The target is a DUF3244 domain-containing protein from Bacteroidales.

Target sequence: MMCFQIYAESKPSSNKNEGQQQLIRIFTSNSNRPRCPGRHLTCMYAGDHVTIDLPESISFAEIDIKDNETSVVTGVITYSDPTMYFESLSGSYDIFVITHSLDGTEQQYTATLNF

Starting minibinder sequence: QQQQKKRGIAKLRRFMHDAFGMNPSEAELEEIYDEFLAPIAAIKNPEEQKKERRRFLRYFMKKYKQQQQQ

The two are predicted to dock like this:
């Protein structure tokens, strides 16, 4: 039983303590310039932090983690400091990320995270 | 509070470097933190804090982008 259960731990452990999620770019209803189809960011997360793999072209990014429509944690990250820490969360939240490119371009991304 | 300020200054240093290519002294970072970031950090409501942080970011981008173009 125990050895069998140890091998059964090959179950995906994707969102218990650590997880990974693709952030999907959001287009506003007034945006007529969706030129980067398939562009996304990868978010690695655990109960007390998120890390976003920002490309070097991004000077900084704003992060907003929401419970439904209410912000519960907000902050800023950069390419060389891409992790935001916070008091541990549990449950389902939406994350919104606004990237600011070095050329001044802003893009918004979102996903659902399950902490 | 000392740990929070230490983390805030470290993040400000990286922000100034990554966004503007600058490397201010520790004293300069402390002055910027105390004047602008400490009041934002004291805001308890996350929605209000987000709004004030955005005002700070827009102000700083305008100020330091002009300086960066020298």
């Amino acid at each position: 039983m125990m050895c069998f259960q140890i091998y059964a731990e090959s179950k995906p452990s994707s969102n218990k303590n650590e997880g990974q999620q693709q952030l999907i770019r959001i287009f506003t209803s007034n945006s007529n310039r969706p030129r980067c189809p398939g562009r996304h960011l990868t978010c690695m997360y655990a109960g007390d932090h998120v890390t976003i793999d920002l490309p070097e072209s991004i000077s900084f990014a704003e992060i907003d983690i929401k419970d439904n429509e209410t912000s519960v944690v907000t902050g800023v990250i950069t390419y060389s400091d891409p992790t935001m820490y916070f008091e541990s969360l549990s449950g389902s939240y939406d994350i919104f990320v606004i990237t600011h490119s070095l050329d001044g371009t802003e893009q918004q991304y979102t996903a659902t995270l399950n902490f | 509070q000392q740990q929070q300020k230490k983390r805030g200054i470290a993040k400000l240093r990286r922000f100034m470097h990554d966004a503007f290519g600058m490397n201010p002294s520790e004293a300069e970072l402390e002055e910027i933190y105390d004047e602008f970031l400490a009041p934002i950090a004291a805001i308890k409501n996350p929605e209000e804090q987000k709004k004030e942080r955005r005002r700070f970011l827009r102000y700083f981008m305008k100020k330091y982008k002009q300086q960066q173009q020298q």

All structures and binding changes described here are computed predictions, not experimental observations.

The E47R replacement seems to hurt predicted binding relative to the starting design. Glu47, in the binder's third helix, rests against target Ser71 and hydrogen bonds to both its side chain and its backbone. Arginine's side chain cannot accept hydrogen bonds as glutamate's does, which may be why the mutant has no reliable docked position. The starting design remains the current lead.

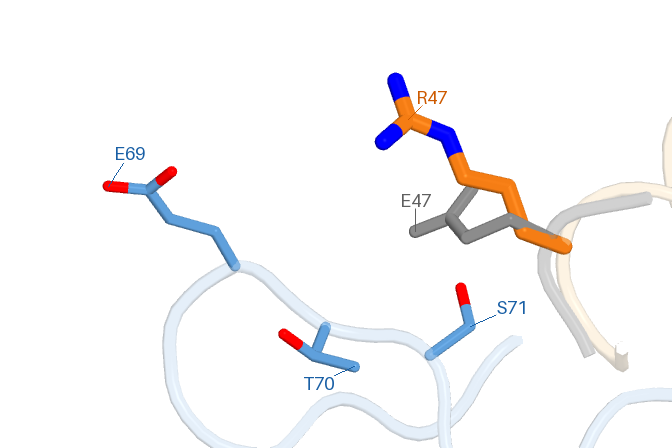
E47R is shown with the old side chain in gray, the new one in orange, and target Glu69, Thr70 and Ser71 in blue. Throughout, dashed lines are the polar contacts of just the one model drawn; the text counts only contacts that most of the models share.

A19D, R54E and M61Q together, when compared with the current lead, produce far looser predicted binding. In the lead, Ala19 of helix 1 grazes target Ser59, Phe60 and Leu102, while on helix 3 Arg54 forms a salt bridge with target Glu62 and Met61 lies against target Phe60. The mutant finds no settled arrangement. Facing Glu62 with another acid and surrounding Phe60 with more polar groups are both plausible costs, but their shares cannot be separated.

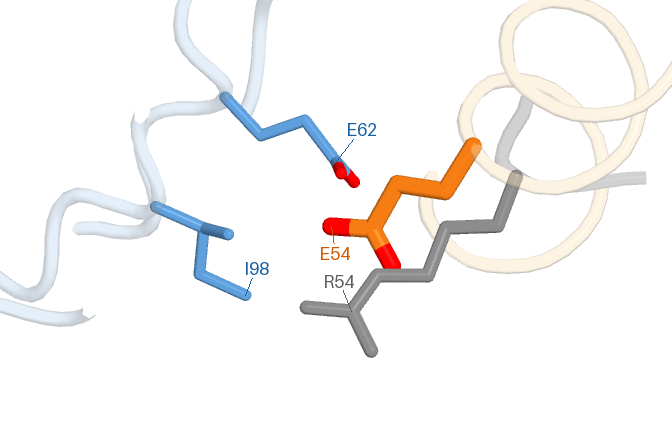
R54E is shown near target Glu62 and Ile98, with the mutant overlaid on the lead's pose.

Put simply, D18K is expected to make this binder stick much less tightly. Asp18 of helix 1 hydrogen bonds to the hydroxyls of target Thr78 and Ser80 and to the backbone of Ser80. A short carboxylate suits this cluster of donors. Lysine is longer and is itself a donor, so it probably cannot maintain the network, and no dependable complex emerges.

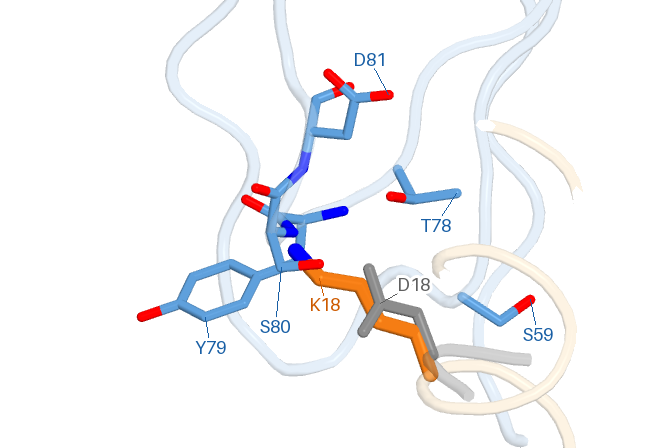
D18K, superimposed on the lead's pose, appears beside target Thr78, Ser80 and Asp81.

Modelling R53W against the target places it below the current lead. Arg53 of helix 3 hydrogen bonds to target Thr74 and lies along Gly75 and Val76 in the same strand. A rigid indole may be unable to follow that surface as a flexible, polar-tipped side chain can, although the mutant's placement is too uncertain to confirm this.

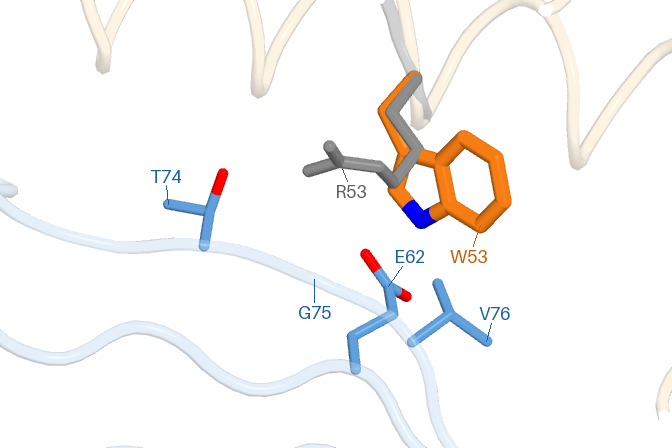
R53W is laid onto the lead's pose near target Glu62, Thr74, Gly75 and Val76.

If E47K is engineered into this binder, the target is predicted to find it a looser partner. Like arginine, lysine takes away the carboxylate that engages target Ser71, and again the docking is unresolved. The two results suggest that a long, positive donor is a poor substitute for glutamate here.

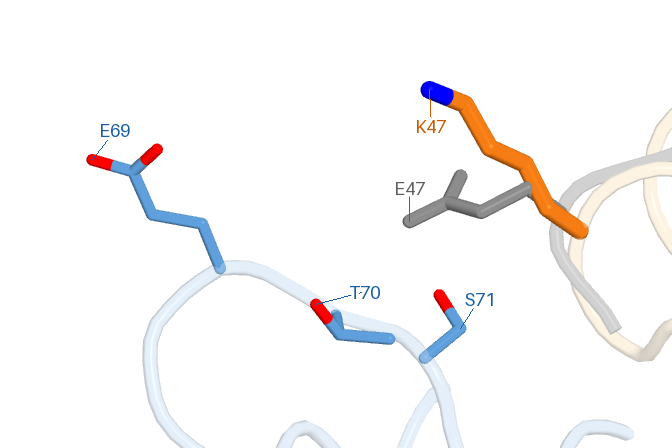
E47K is drawn with target Glu69, Thr70 and Ser71.

The K50E change seems to hurt badly in the prediction. Lys50 of helix 3 forms a salt bridge with target Asp64 and leans on Thr74, although it also sits near the target's positive Lys66. Glutamate might suit Lys66, but it would turn the attraction to Asp64 into repulsion. The mutant has no convincing bound structure, which suggests that the Asp64 pairing matters more.

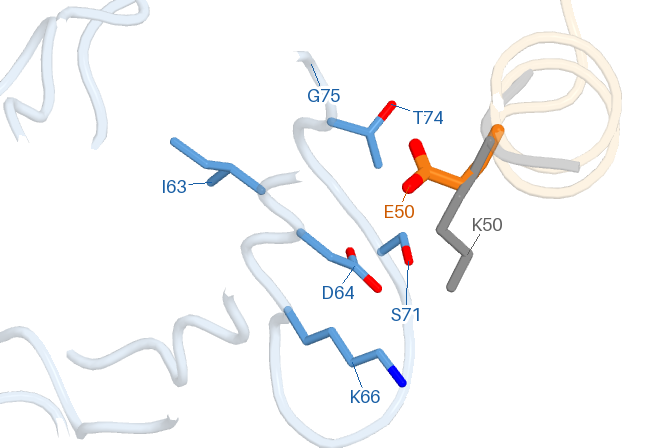
K50E, placed on the lead's pose, is shown among target Asp64, Lys66 and Thr74.

M16I, when compared with the current lead, produces far tighter predicted binding. Neither methionine nor isoleucine at this helix 1 position keeps a contact with the target, so the differences lie with its neighbours. Binder Phe15 now reaches target Val76, and binder Ala19 settles against target Phe60 while its backbone hydrogen bonds to Ser59. The salt bridge from binder Lys11 to target Asp81 is lost. The branched, less flexible isoleucine may alter how helix 1 sits within the binder, presenting it better to the target. This mutant becomes the current lead.

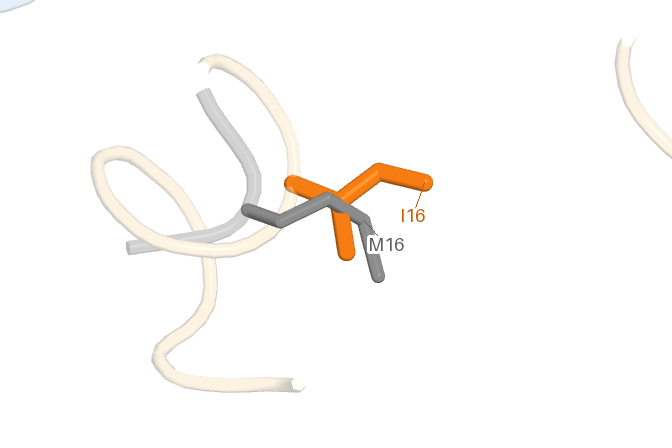
M16I is shown with no target residue close enough to draw.

Put simply, A41Y leaves the binder predicted to stick about as well as before. Position 41 is in helix 2, and neither alanine nor the much larger tyrosine engages the target consistently here. The ring brings no evident benefit on its own, and the lead still carries only M16I.

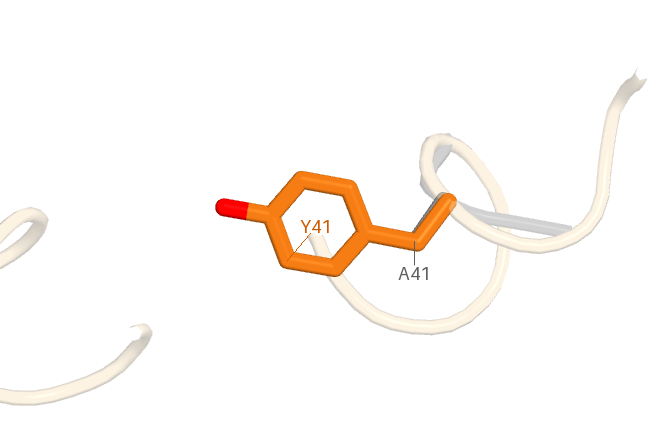
A41Y is shown on the binder, with no target residue in drawing range.

Modelling R14K, G21H and A41Y together places the mutant above the current lead. In helix 1, Arg14 brushes target Asp81, whereas Lys14 brushes target Ser80. In the following loop, His21 just reaches target Leu102, where glycine has no lasting contact. Binder Tyr41 again has no steady partner. These faint contacts do not readily explain the gain. Since A41Y alone is neutral, at least one of the other replacements probably contributes, perhaps in combination with it. All three are carried forward.

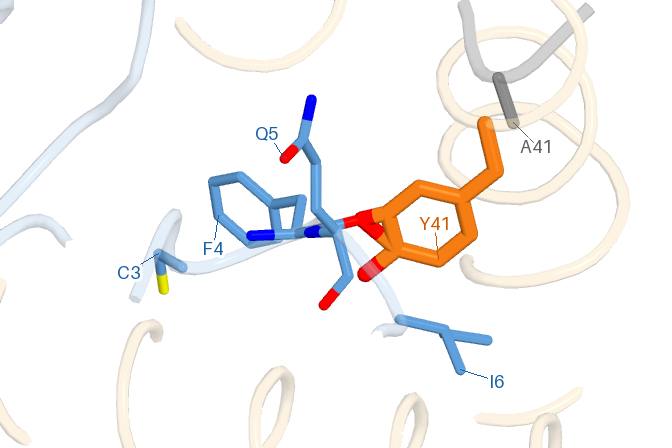
A41Y in the triple mutant is shown with target Cys3, Phe4, Gln5 and Ile6.

If F15Y is built into this binder, the target is expected to find it a far looser partner. Phe15 of helix 1 nestles among target Phe60, Val76 and Thr78, a largely nonpolar patch. Tyrosine adds only a hydroxyl, yet the mutant no longer docks in a well-defined way. The patch probably lacks either room for that group or a suitably placed partner to compensate for burying it.

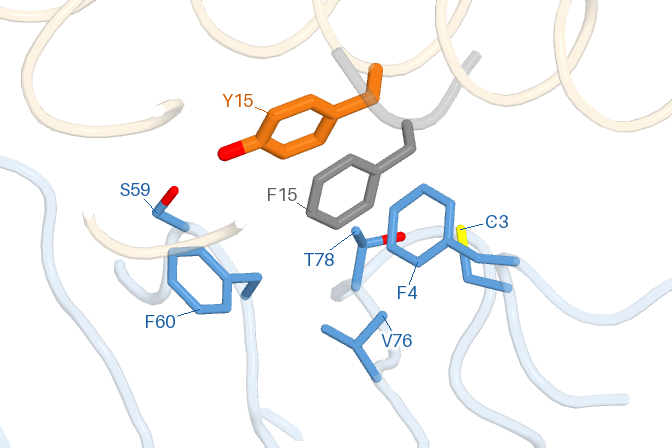
F15Y is overlaid on the lead's pose beside target Phe60, Val76 and Thr78.

The K51Q change seems to help predicted binding. Neither lysine nor glutamine at this helix 3 position holds a contact with the target, so the contacts offer no explanation. One possibility is that removing a positive charge eases repulsion within a stretch of the binder crowded with lysine and arginine. K51Q joins M16I, R14K, G21H and A41Y in the current lead.

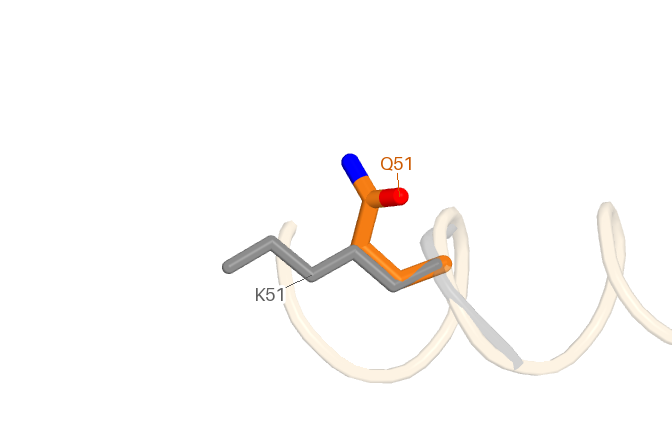
K51Q is shown without target residues, as none lies near enough.

P46E, set against the current lead, produces looser computed binding. Pro46, at the beginning of helix 3, rests on target Ser71 and Val72. Glutamate keeps those contacts, extends to target Val73 and Thr74, and hydrogen bonds to the side chain and backbone of Thr74. Binder Arg53 also gains packing against that threonine. The richer contacts do not account for the loss. Proline may be valuable for shaping the start of the helix, or stripping water from the carboxylate may cost more than the new bonds repay.

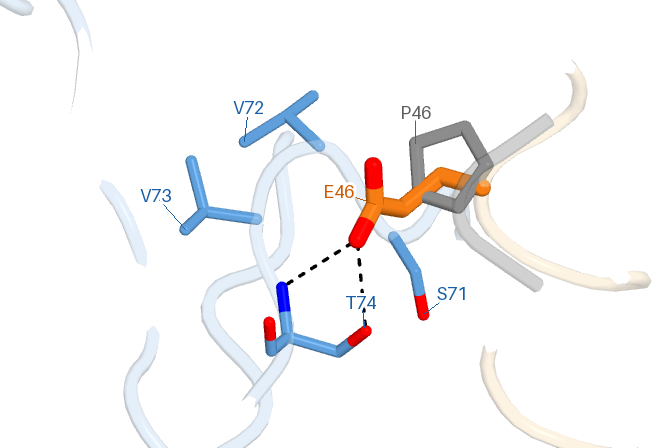
P46E is drawn alongside target Ser71, Val72, Val73 and Thr74.

Put simply, R53Q is predicted to make the binder hold the target much less tightly. Glutamine preserves the hydrogen bond to target Thr74 but gives up arginine's packing along Gly75 and Val76. Binder Leu57 picks up contact with Val76, while binder Arg54 loses its packing against target Glu62. In this background, the hydrogen bond alone appears insufficient to replace the surface that arginine covers.

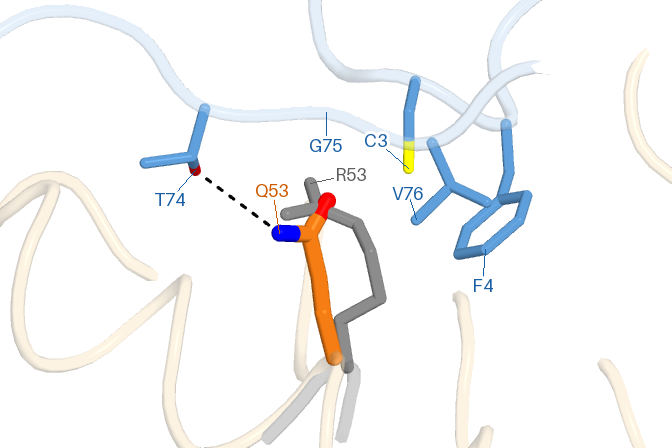
R53Q is shown with target Phe4, Thr74, Gly75 and Val76.

Modelling A10P, L37I and R53Q together places the mutant about level with the current lead. Position 10 in helix 1 has no steady target contact before or after, and Ile37 in helix 2 only skims target Phe4, against which Leu37 packs. Binder Gln53 now rests on Phe4 while keeping its bond to target Thr74. Binder Lys11, Leu57 and Met61 gain contact with target Ile6, Val76 and Leu102, respectively. This added packing may offset the cost of R53Q, which evidently depends on its surroundings. None of the three is kept.

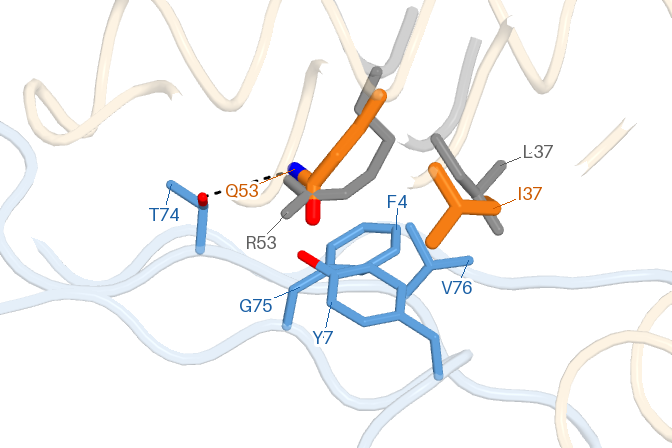
R53Q and L37I are shown with target Phe4, Tyr7, Thr74, Gly75 and Val76.

If A19N is introduced, the target is predicted to find the binder a far looser partner. In the lead, Ala19 sets its methyl group against target Phe60, and its backbone hydrogen bonds to target Ser59. Such a close approach probably leaves little space for a larger, polar amide, and the mutant cannot be placed with confidence. The earlier mutant containing A19D is consistent with this reading, though it does not isolate the position.

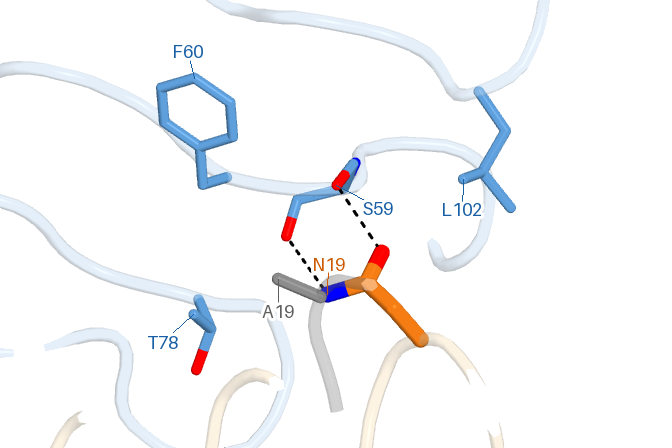
A19N is drawn among target Ser59, Phe60, Thr78 and Leu102.

The L37I change by itself seems to do next to nothing to predicted binding. Binder Leu37 lies against target Phe4, and isoleucine, which branches closer to the backbone, does not sustain that contact. This piece of helix 2 packing therefore looks dispensable. The lead keeps leucine.

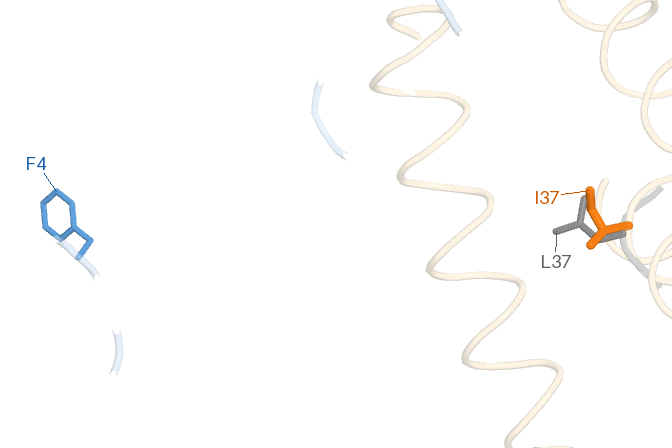
L37I is shown next to target Phe4.

I40L, when compared with the current lead, produces weaker modelled binding. Neither side chain at this helix 2 position has a persistent target contact, so the interface gives no direct reason. The different branching may disturb the packing between the binder's own helices. Isoleucine stays.

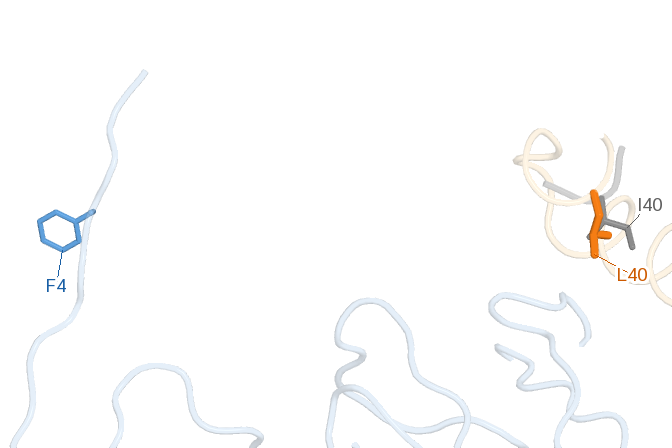
I40L is shown with target Phe4 in view.

Put simply, E47D, R53E and K65R together are expected to make the binder stick far less tightly. All three are in helix 3. The shorter Asp47 loses the hydrogen bond to target Ser71, and Glu53 only grazes target Cys3 and Thr74 in place of arginine's bond and packing. Arg65 gains marginal contact with target Leu102, Asp103 and Gly104, where lysine has nothing steady. Binder Pro46 also comes away from target Ser71 and Val72, and binder Arg54 loses packing against target Glu62. The helix appears to loosen along the strands, though no single replacement can be blamed.

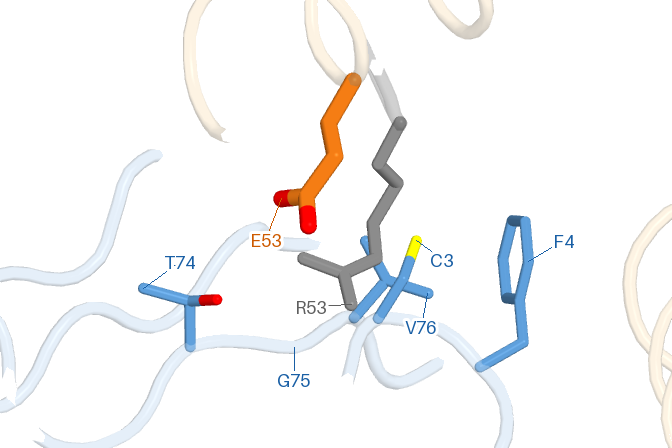
R53E in the triple mutant is drawn with target Cys3, Phe4, Thr74, Gly75 and Val76.

The best design overall carries R14K, M16I, G21H, A41Y and K51Q. It has a confidently modelled interface and is predicted to bind far better than the starting design.

Final sequence: QQQQKKRGIAKLRKFIHDAFHMNPSEAELEEIYDEFLAPIYAIKNPEEQKQERRRFLRYFMKKYKQQQQQ

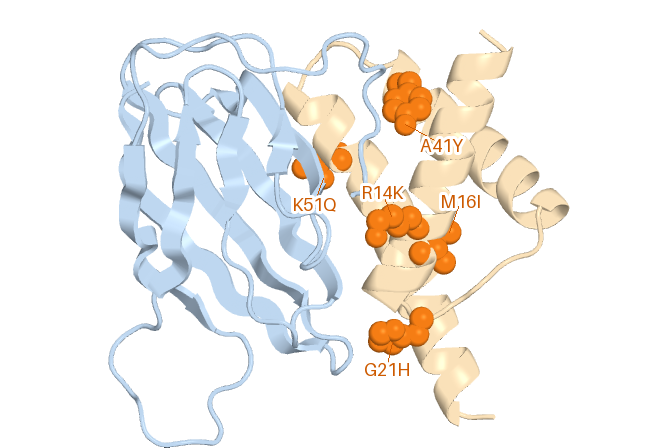
The whole final complex is shown with the target in pale blue, the binder in pale orange, and side chains that differ from the start as orange spheres.

The predictions favor a binder that covers target Phe60 with nonpolar side chains and flanks that patch with well-matched polar groups. On binder helix 1, this means phenylalanine at 15 against target Phe60, Val76 and Thr78, a small alanine at 19 that lets the backbone approach target Ser59, and aspartate at 18 to hydrogen bond with target Ser80, which binder Lys14 also reaches in the final complex. Binder Phe20, Leu57 and Met61 complete the cover over Phe60. Binder Phe20 and Tyr64 meet target Leu102, and binder Leu37, Tyr41 and Phe56 meet target Phe4, although the single replacements at 37 and 41 make little difference.

On binder helix 3, the predictions favor proline at 46, glutamate at 47 for target Ser71, and positive side chains at 50 and 54 for target Asp64 and Glu62, with position 54 tested only in combination. Position 53 appears to need both a hydrogen bond to target Thr74 and some packing, which arginine supplies without other changes. Away from direct contact, isoleucine is preferred at binder positions 16 and 40, and glutamine at 51.

The changes to avoid in the binder are charge reversals at 18, 47 and 50, and probably at 53 and 54, along with a hydroxyl on Phe15, a larger polar residue at 19, and tryptophan or an unaccompanied glutamine at 53. Extra hydrogen bonds are not enough to justify a replacement, since P46E adds them and still lowers predicted binding.